Client: I have a 67-residue minibinder against an alpha/beta hydrolase from Actinomycetes.

Target: MAHSWGGFVGPLVAERAKAAALVLVTAMIPSPAETPADWWARTGHATSGIDDEYELYLHDVPRELGERVLAHDRALAEKMDMDRAYYEPWPLAAWPEVPTRYLLCRDDRFFTPEFVRRHVKERLGIVPDEMPGSHMVMLSRPGELADYLARVLPAG

Starting design: GNPGLAVILVVNSGLTPEEVKEILEEVKEKYGDVEISIVNVDDIKNEHLDEEFKELLSPFIEELRSR

Folding the sequences together gives this model.
Amino acid sequence: MAHSWGGFVGPLVAERAKAAALVLVTAMIPSPAETPADWWARTGHATSGIDDEYELYLHDVPRELGERVLAHDRALAEKMDMDRAYYEPWPLAAWPEVPTRYLLCRDDRFFTPEFVRRHVKERLGIVPDEMPGSHMVMLSRPGELADYLARVLPAG
Amino acid sequence: GNPGLAVILVVNSGLTPEEVKEILEEVKEKYGDVEISIVNVDDIKNEHLDEEFKELLSPFIEELRSR
Repeated sequence: MAHSWGGFVGPLVAERAKAAALVLVTAMIPSPAETPADWWARTGHATSGIDDEYELYLHDVPRELGERVLAHDRALAEKMDMDRAYYEPWPLAAWPEVPTRYLLCRDDRFFTPEFVRRHVKERLGIVPDEMPGSHMVMLSRPGELADYLARVLPAG
Repeated sequence: GNPGLAVILVVNSGLTPEEVKEILEEVKEKYGDVEISIVNVDDIKNEHLDEEFKELLSPFIEELRSR
């Protein structure tokens, strides 16, 4: 499974590991030689004008848990090498030859359903599966996400 | 955008600890310090997962194990 920014990394891991399947969960879908900077410019992604990170990513996550996640994320962001990450060309020449599923989260306010349906169709030519939940669905609906993964992933 | 909430969960029963380390070093070399979590569903031993991050994801990881 690759979530959000993990869409740049998941295909690399799947190719290297010869994974039986790849599941993208509200994730970014890069193209060959595309940097993250290019991705933002080409997709034309825009938020709904929400400034509060909690309301944007975590609005259905229990408050105590969501605040710990934001604190952890801010501590990590202080160590980010933005120039290296943001301008690194995506190294795959094509999407890996691995069965790929995409899961859209209906209550995601950052990567909204409207944006995701367009993005997934344009980049992969597939129709996403859907479930309820925010951007951080693994925190708000862990059992429902686990059920989905068990249903769509190969048994062992 | 800021990539601060990026999570990667990989389900693979064939990866060795050395292969996991090699993939993480390749990603770190290209993208810098990105929040990366690799979880093997068959054996939840993740030598590369931050302990606080493992705790934050523990309800989801336990749900995966139960399936």

How does it sit?

Consultant: Its first helix lies against target V9, V13 and R16, with binder E22 and E26 forming salt bridges to R16. Its second helix runs from target R68 and H72 to a largely nonpolar patch around M138, P142 and A146. The N-terminal loop reaches target W5, Y57 and D73, and the first strand lies by target M1 and V9. Every structure and binding effect here comes from computation, with no laboratory measurement behind it.

Client: What does K30I do?

Consultant: Binder K30, in the first helix, forms a salt bridge with target E88 and rests against P91. The predicted effect is positive, and this design becomes the running best. I30 only grazes target L12, R84, E88 and P91, while binder Y31 gains contact with target V9. The salt bridge seems dispensable, and a compact nonpolar residue may help its neighbour settle.

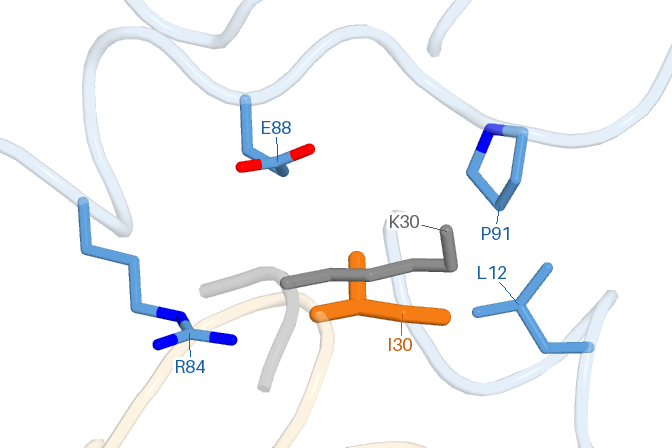
K30I beside target L12, R84, E88 and P91, with the old side chain gray, the new one orange and target residues blue. Only one of the repeated predictions is pictured each time, with dashes for its possible hydrogen bonds; the discussion ignores those that don't recur across predictions.

Client: With I30 in place, what about V27L+Y31I+E35I?

Consultant: In the first helix, V27 touches target V9, and Y31 touches target W5, V9 and E88. Loop residue E35 hydrogen-bonds to target H72 and leans on L76. The modelled interface deteriorates, so the edits are dropped. L27 meets target L12, I31 keeps only V9, and I35 only L76. Losing the aromatic ring or the hydrogen bond could be responsible, but the effects are mixed together.

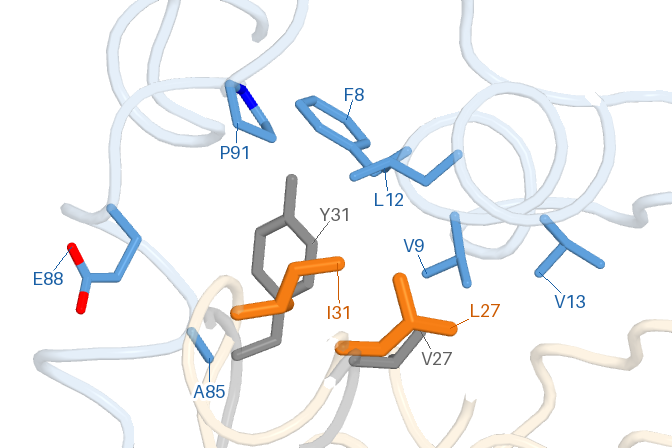
Y31I and V27L among target F8, V9, L12, V13 and E88.

Client: And V7D?

Consultant: V7, in the N-terminal loop, brushes target M1, A2 and H3. Predicted binding is about the same, and the running best stands. D7 skims target H3 and S4, probably too loosely for its charge to matter much.

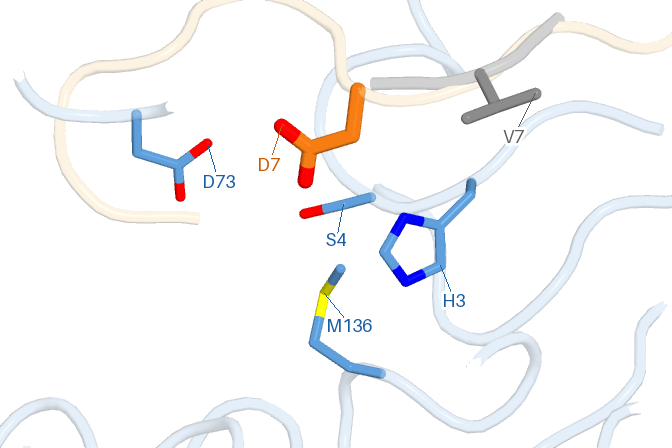
V7D near target H3, S4, D73 and M136, with the old binder laid onto the new pose.

Client: How does I23Y+E29V+G32Y fare?

Consultant: I23, in the first helix, sits against target V13 and R16. E29 has a backbone hydrogen bond with target R84, which loop residue G32 just reaches. This design is a poorer predicted binder and is set aside. The pose shifts: Y23 meets target L12 and R16, V29 meets L12 and P91, and Y32 grazes M80. Binder V27 loses target V9, so the added bulk may displace the helix, though no single edit can be blamed.

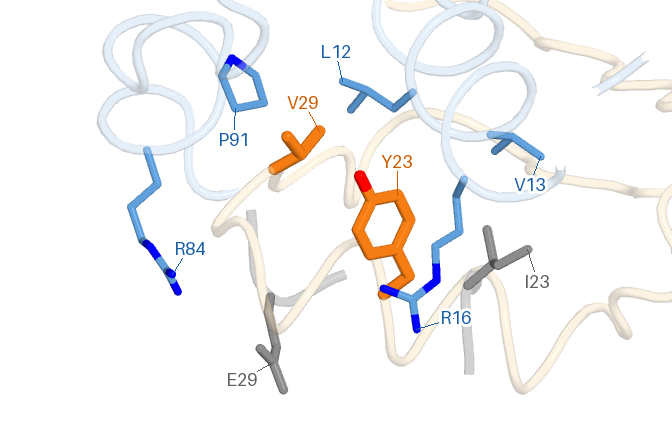
I23Y and E29V with target L12, V13, R16, R84 and P91.

Client: What about V27L alone?

Consultant: V27 rests on target V9. The edit is predicted to strengthen binding greatly and joins the running best. L27 spans target V9 and L12, and binder I8 gains a backbone hydrogen bond with target H3. Leucine's extra reach probably fills this hydrophobic surface better. That suggests the earlier triple suffered from Y31I, E35I or the combination.

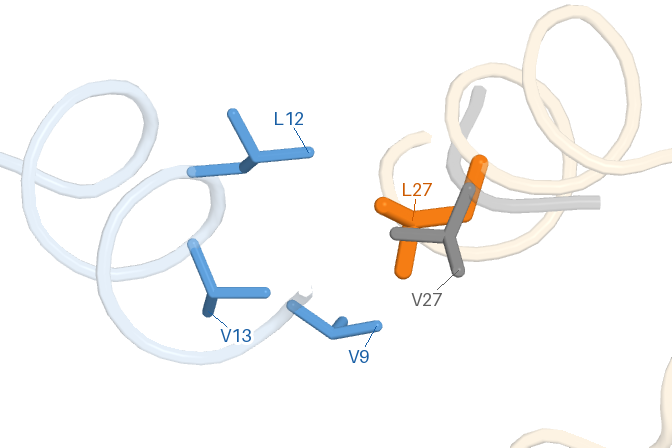
V27L against target V9, L12 and V13.

Client: What happens with G32L?

Consultant: G32, just past the first helix, lightly touches target R84. The predicted effect is strongly negative, so glycine stays. L32 lies against R84, but binder E29 and I30 lose their backbone hydrogen bonds to it. Glycine allows backbone angles that other residues resist, and this turn may need them.

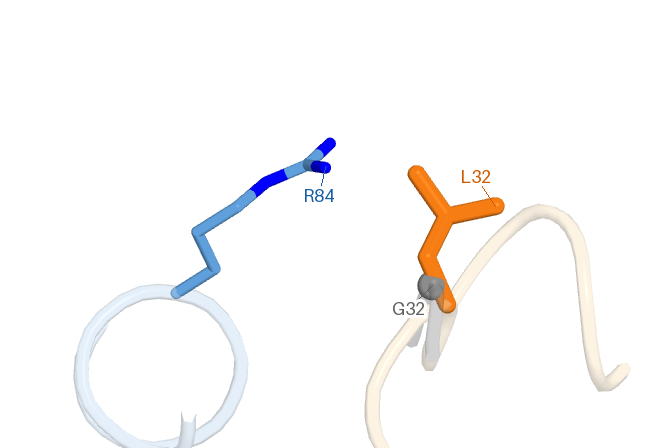
G32L next to target R84.

Client: And E52I?

Consultant: E52, in the second helix, lies against target H72. The modelled interface deteriorates sharply, and the edit is discarded. I52 finds no stable partner, and the pose shifts. A long polar side chain plausibly suits the histidine, whereas branched isoleucine offers neither the reach nor the polarity.

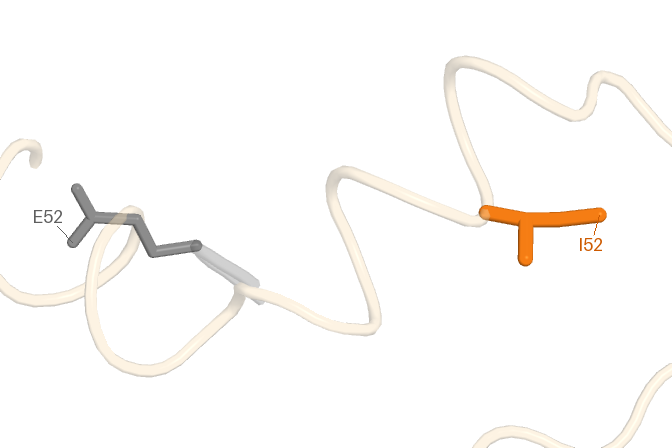
E52I, with the old binder laid onto the new pose and no target residue close enough to draw.

Client: What does G4K do?

Consultant: G4, in the N-terminal loop, makes glancing contact with target D73. This is a far poorer predicted binder, so G4 remains. K4 only skims target Y57 and D73, forming no salt bridge, and binder P3 loses target Y57. A long side chain may reshape the loop without offering anything in return.

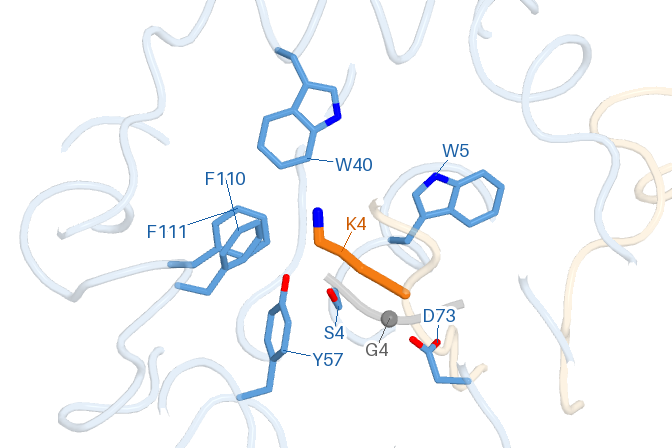
G4K amid target W5, W40, Y57, D73 and F110.

Client: And N2P, in the same loop?

Consultant: N2 only brushes target W5 and Y57. The modelled interface improves, and the edit is carried forward. P2 nestles against target W40, Y57 and F110, while binder P3 gains target D73. Proline's ring often sits well on aromatic faces, and its rigidity may also steady the loop.

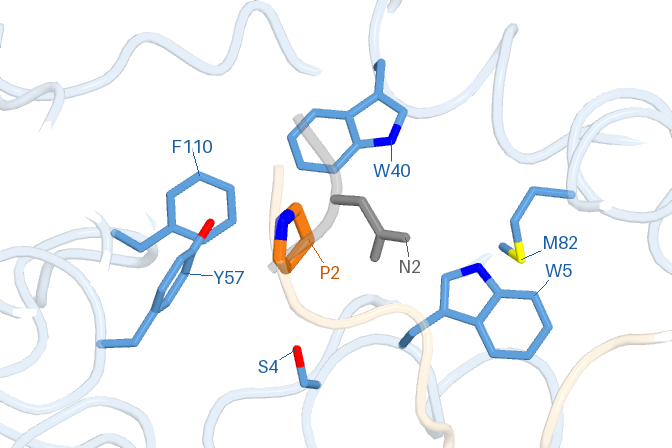
N2P with target W5, W40, Y57, M82 and F110.

Client: How about K28R+E29D+Y31D?

Consultant: All lie in the first helix. K28 grazes target R84, E29 has a backbone hydrogen bond with it, and Y31 contacts target W5, L12, A85 and E88. The set is predicted to weaken binding severely and is not kept. R28 has no lasting contact, D29 lies near the like charge of target E88, and D31 hardly reaches target W5. Repulsion and lost aromatic packing are both plausible causes.

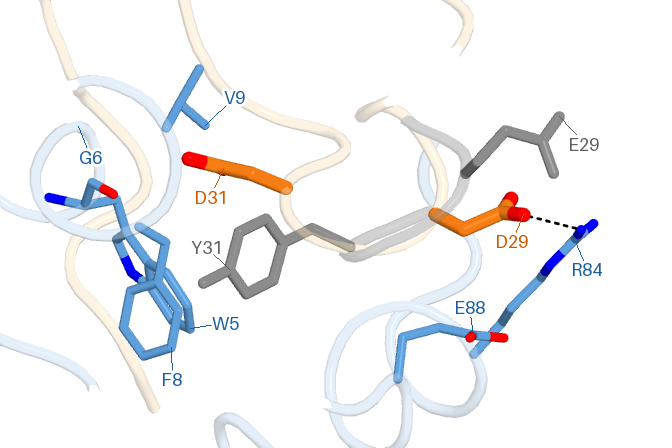
Y31D and E29D near target W5, V9, R84 and E88, with the old binder laid onto the new pose.

Client: What of P2F+V7N+L57Y?

Consultant: P2 sits among target W40, Y57 and F110, and V7 pairs its backbone with target H3. Binder L57, in the second helix, just reaches target M138 and L139. The predicted effect is strongly negative, leaving the running best unchanged. F2 moves to target W5 and M82, N7 meets W5, and binder Y57 covers target M136, M138 and L139. The rearranged loop may cost more than the tyrosine adds, but the edits are not separated.

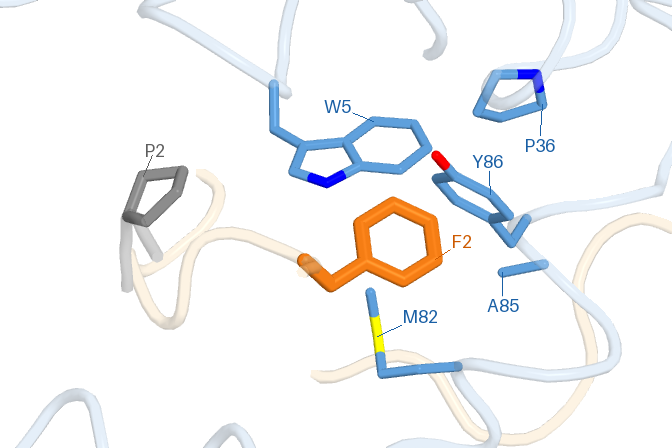
P2F near target W5, P36, M82, A85 and Y86, with the old binder laid onto the new pose.

Client: And V7D+N12V+L57Y?

Consultant: V7 and L57 start as just described, and N12, in the first strand, touches target G156. This design is a better predicted binder and becomes the running best. D7 makes a backbone hydrogen bond with target D73 and contacts L76, V12 grazes target V13, and binder Y57 again covers target M136, M138 and L139. Binder P2 trades target Y57 and F110 for Y86.

The broader tyrosine and the reseated loop may both help. Still, V7D alone was neutral earlier and L57Y also appeared in a losing set, so no single edit earns the credit.

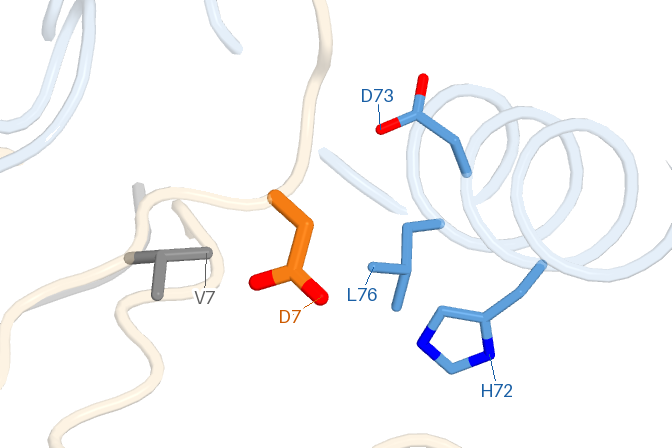
V7D beside target H72, D73 and L76, with the old binder laid onto the new pose.

Client: What does E55L do from there?

Consultant: E55, in the second helix, forms a salt bridge with target R68. The predicted effect is neutral, and E55 stays. L55 scarcely contacts R68. The bridge probably contributes little, as is common when water competes for the charges.

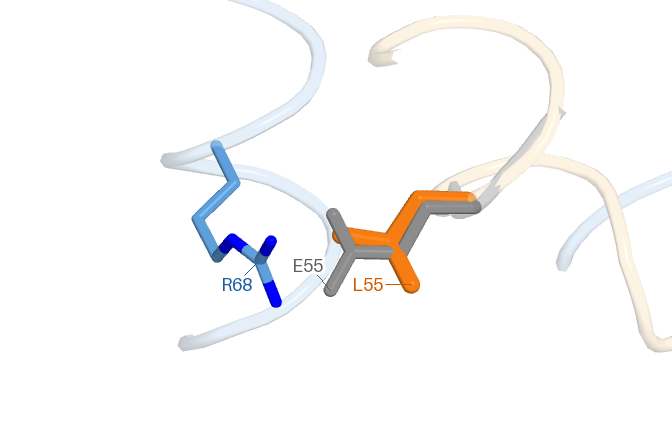
E55L next to target R68.

Client: And D7N?

Consultant: D7 has its backbone hydrogen bond with target D73 and touches L76. The modelled interface holds about level, so D7 is retained. N7 keeps both contacts, suggesting that neither depends on a negative charge.

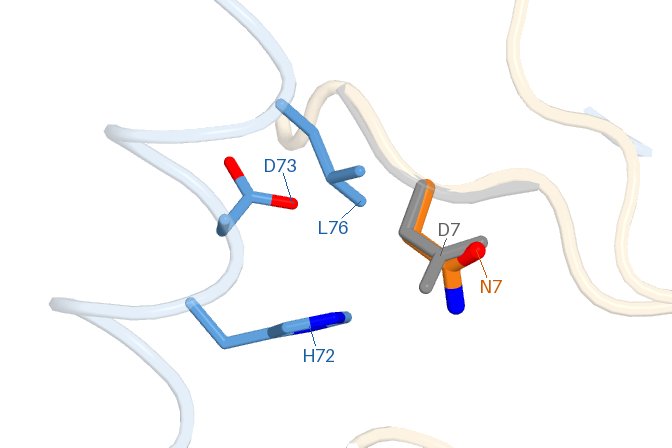
D7N with target H72, D73 and L76.

Client: How does L64F fare?

Consultant: L64, late in the second helix, rests on target A146. The edit is predicted to weaken binding and is dropped. F64 contacts target L149 instead. The rigid ring may fit less neatly beside the small alanine than leucine does.

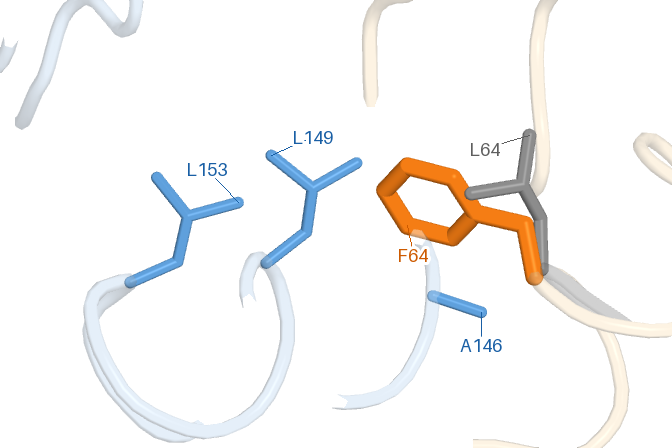
L64F by target A146, L149 and L153.

Client: What about F60W?

Consultant: F60, a helical turn earlier, lies on target M138, P142 and L145. Predicted binding hardly changes, and the running best stands. W60 keeps those partners and adds target M1. The patch appears to have room for a larger ring without rewarding it.

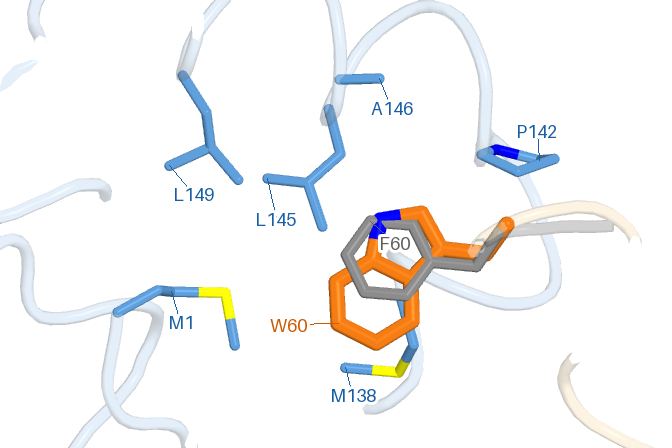
F60W among target M1, M138, P142 and L145.

Client: And F60M?

Consultant: This replaces the same ring on target M138, P142 and L145. The design is a comparable predicted binder, so F60 stays. M60 retains only M138, and the contacts do not explain why that costs so little. Perhaps any of several sizeable hydrophobic residues will do.

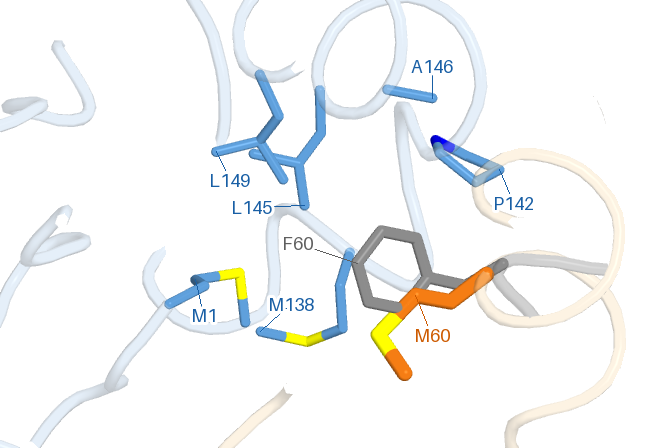
F60M among target M1, M138, P142 and L145.

Client: What happens with E35Q?

Consultant: Loop residue E35 leans on target L76 and M80. There is no appreciable predicted effect, and the edit is not kept. Q35 touches the same pair, so the side chain's shape probably matters more than its charge.

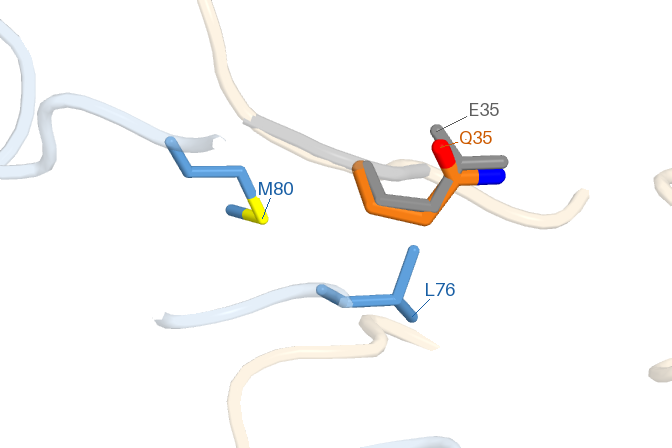
E35Q against target L76 and M80.

Client: And V34W?

Consultant: V34, in that same loop, contacts target M80 and M82. The modelled interface is about as good as before, and valine stays. W34 keeps both and adds target W5, F8, V9, P36 and A85, but binder Y31 loses W5 and A85. The two aromatic residues may compete for one surface, cancelling the gain.

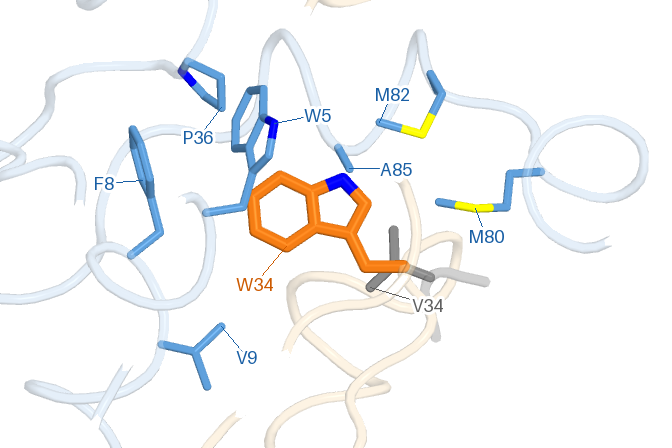
V34W amid target W5, F8, V9, P36, M80, M82 and A85.

Client: Which design is best overall?

Consultant: The one carrying N2P+V7D+N12V+V27L+K30I+L57Y. It is a far better predicted binder than the start, and its interface is modelled with confidence.

Final design: GPPGLADILVVVSGLTPEEVKEILEELKEIYGDVEISIVNVDDIKNEHLDEEFKELYSPFIEELRSR

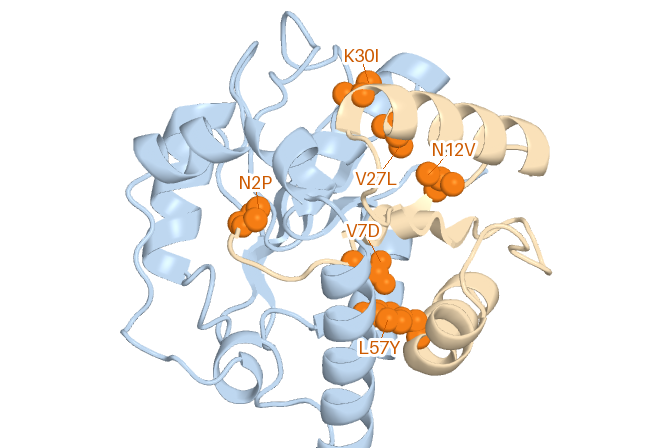
The whole final complex, with the target pale blue, the binder pale orange and side chains that differ from the start as orange spheres.

Client: So what does this target want from a binder?

Consultant: The predictions favor well-fitted hydrophobic contacts along the binder's first helix: above all L27 on target V9 and L12, then I30 by target E88 and P91. Binder Y31, on target W5, L12 and A85, looks worth keeping, although it was only replaced alongside other edits. In the N-terminal loop they favor proline at position 2, near the target's aromatic residues.

On the second helix they favor polar E52 against target H72 and leucine at 64 against target A146. Tyrosine at 57, over target M136, M138 and L139, is supported only together with D7 and V12. Binder L9 and V11 also pair their backbones with target H3 and M1, and binder E22 and E26 bridge to target R16, though none of these was varied.

There is latitude elsewhere in the binder: F, W or M at 60, D or N at 7, E or Q at 35, E or L at 55, and V or W at 34. The predictions argue against large side chains in place of G4 or G32, isoleucine at 52 and phenylalanine at 64. Less certainly, they disfavor aspartates at 29 and 31, near target E88. Added contacts are no assurance of better predicted binding, especially when they displace those a neighbour already makes.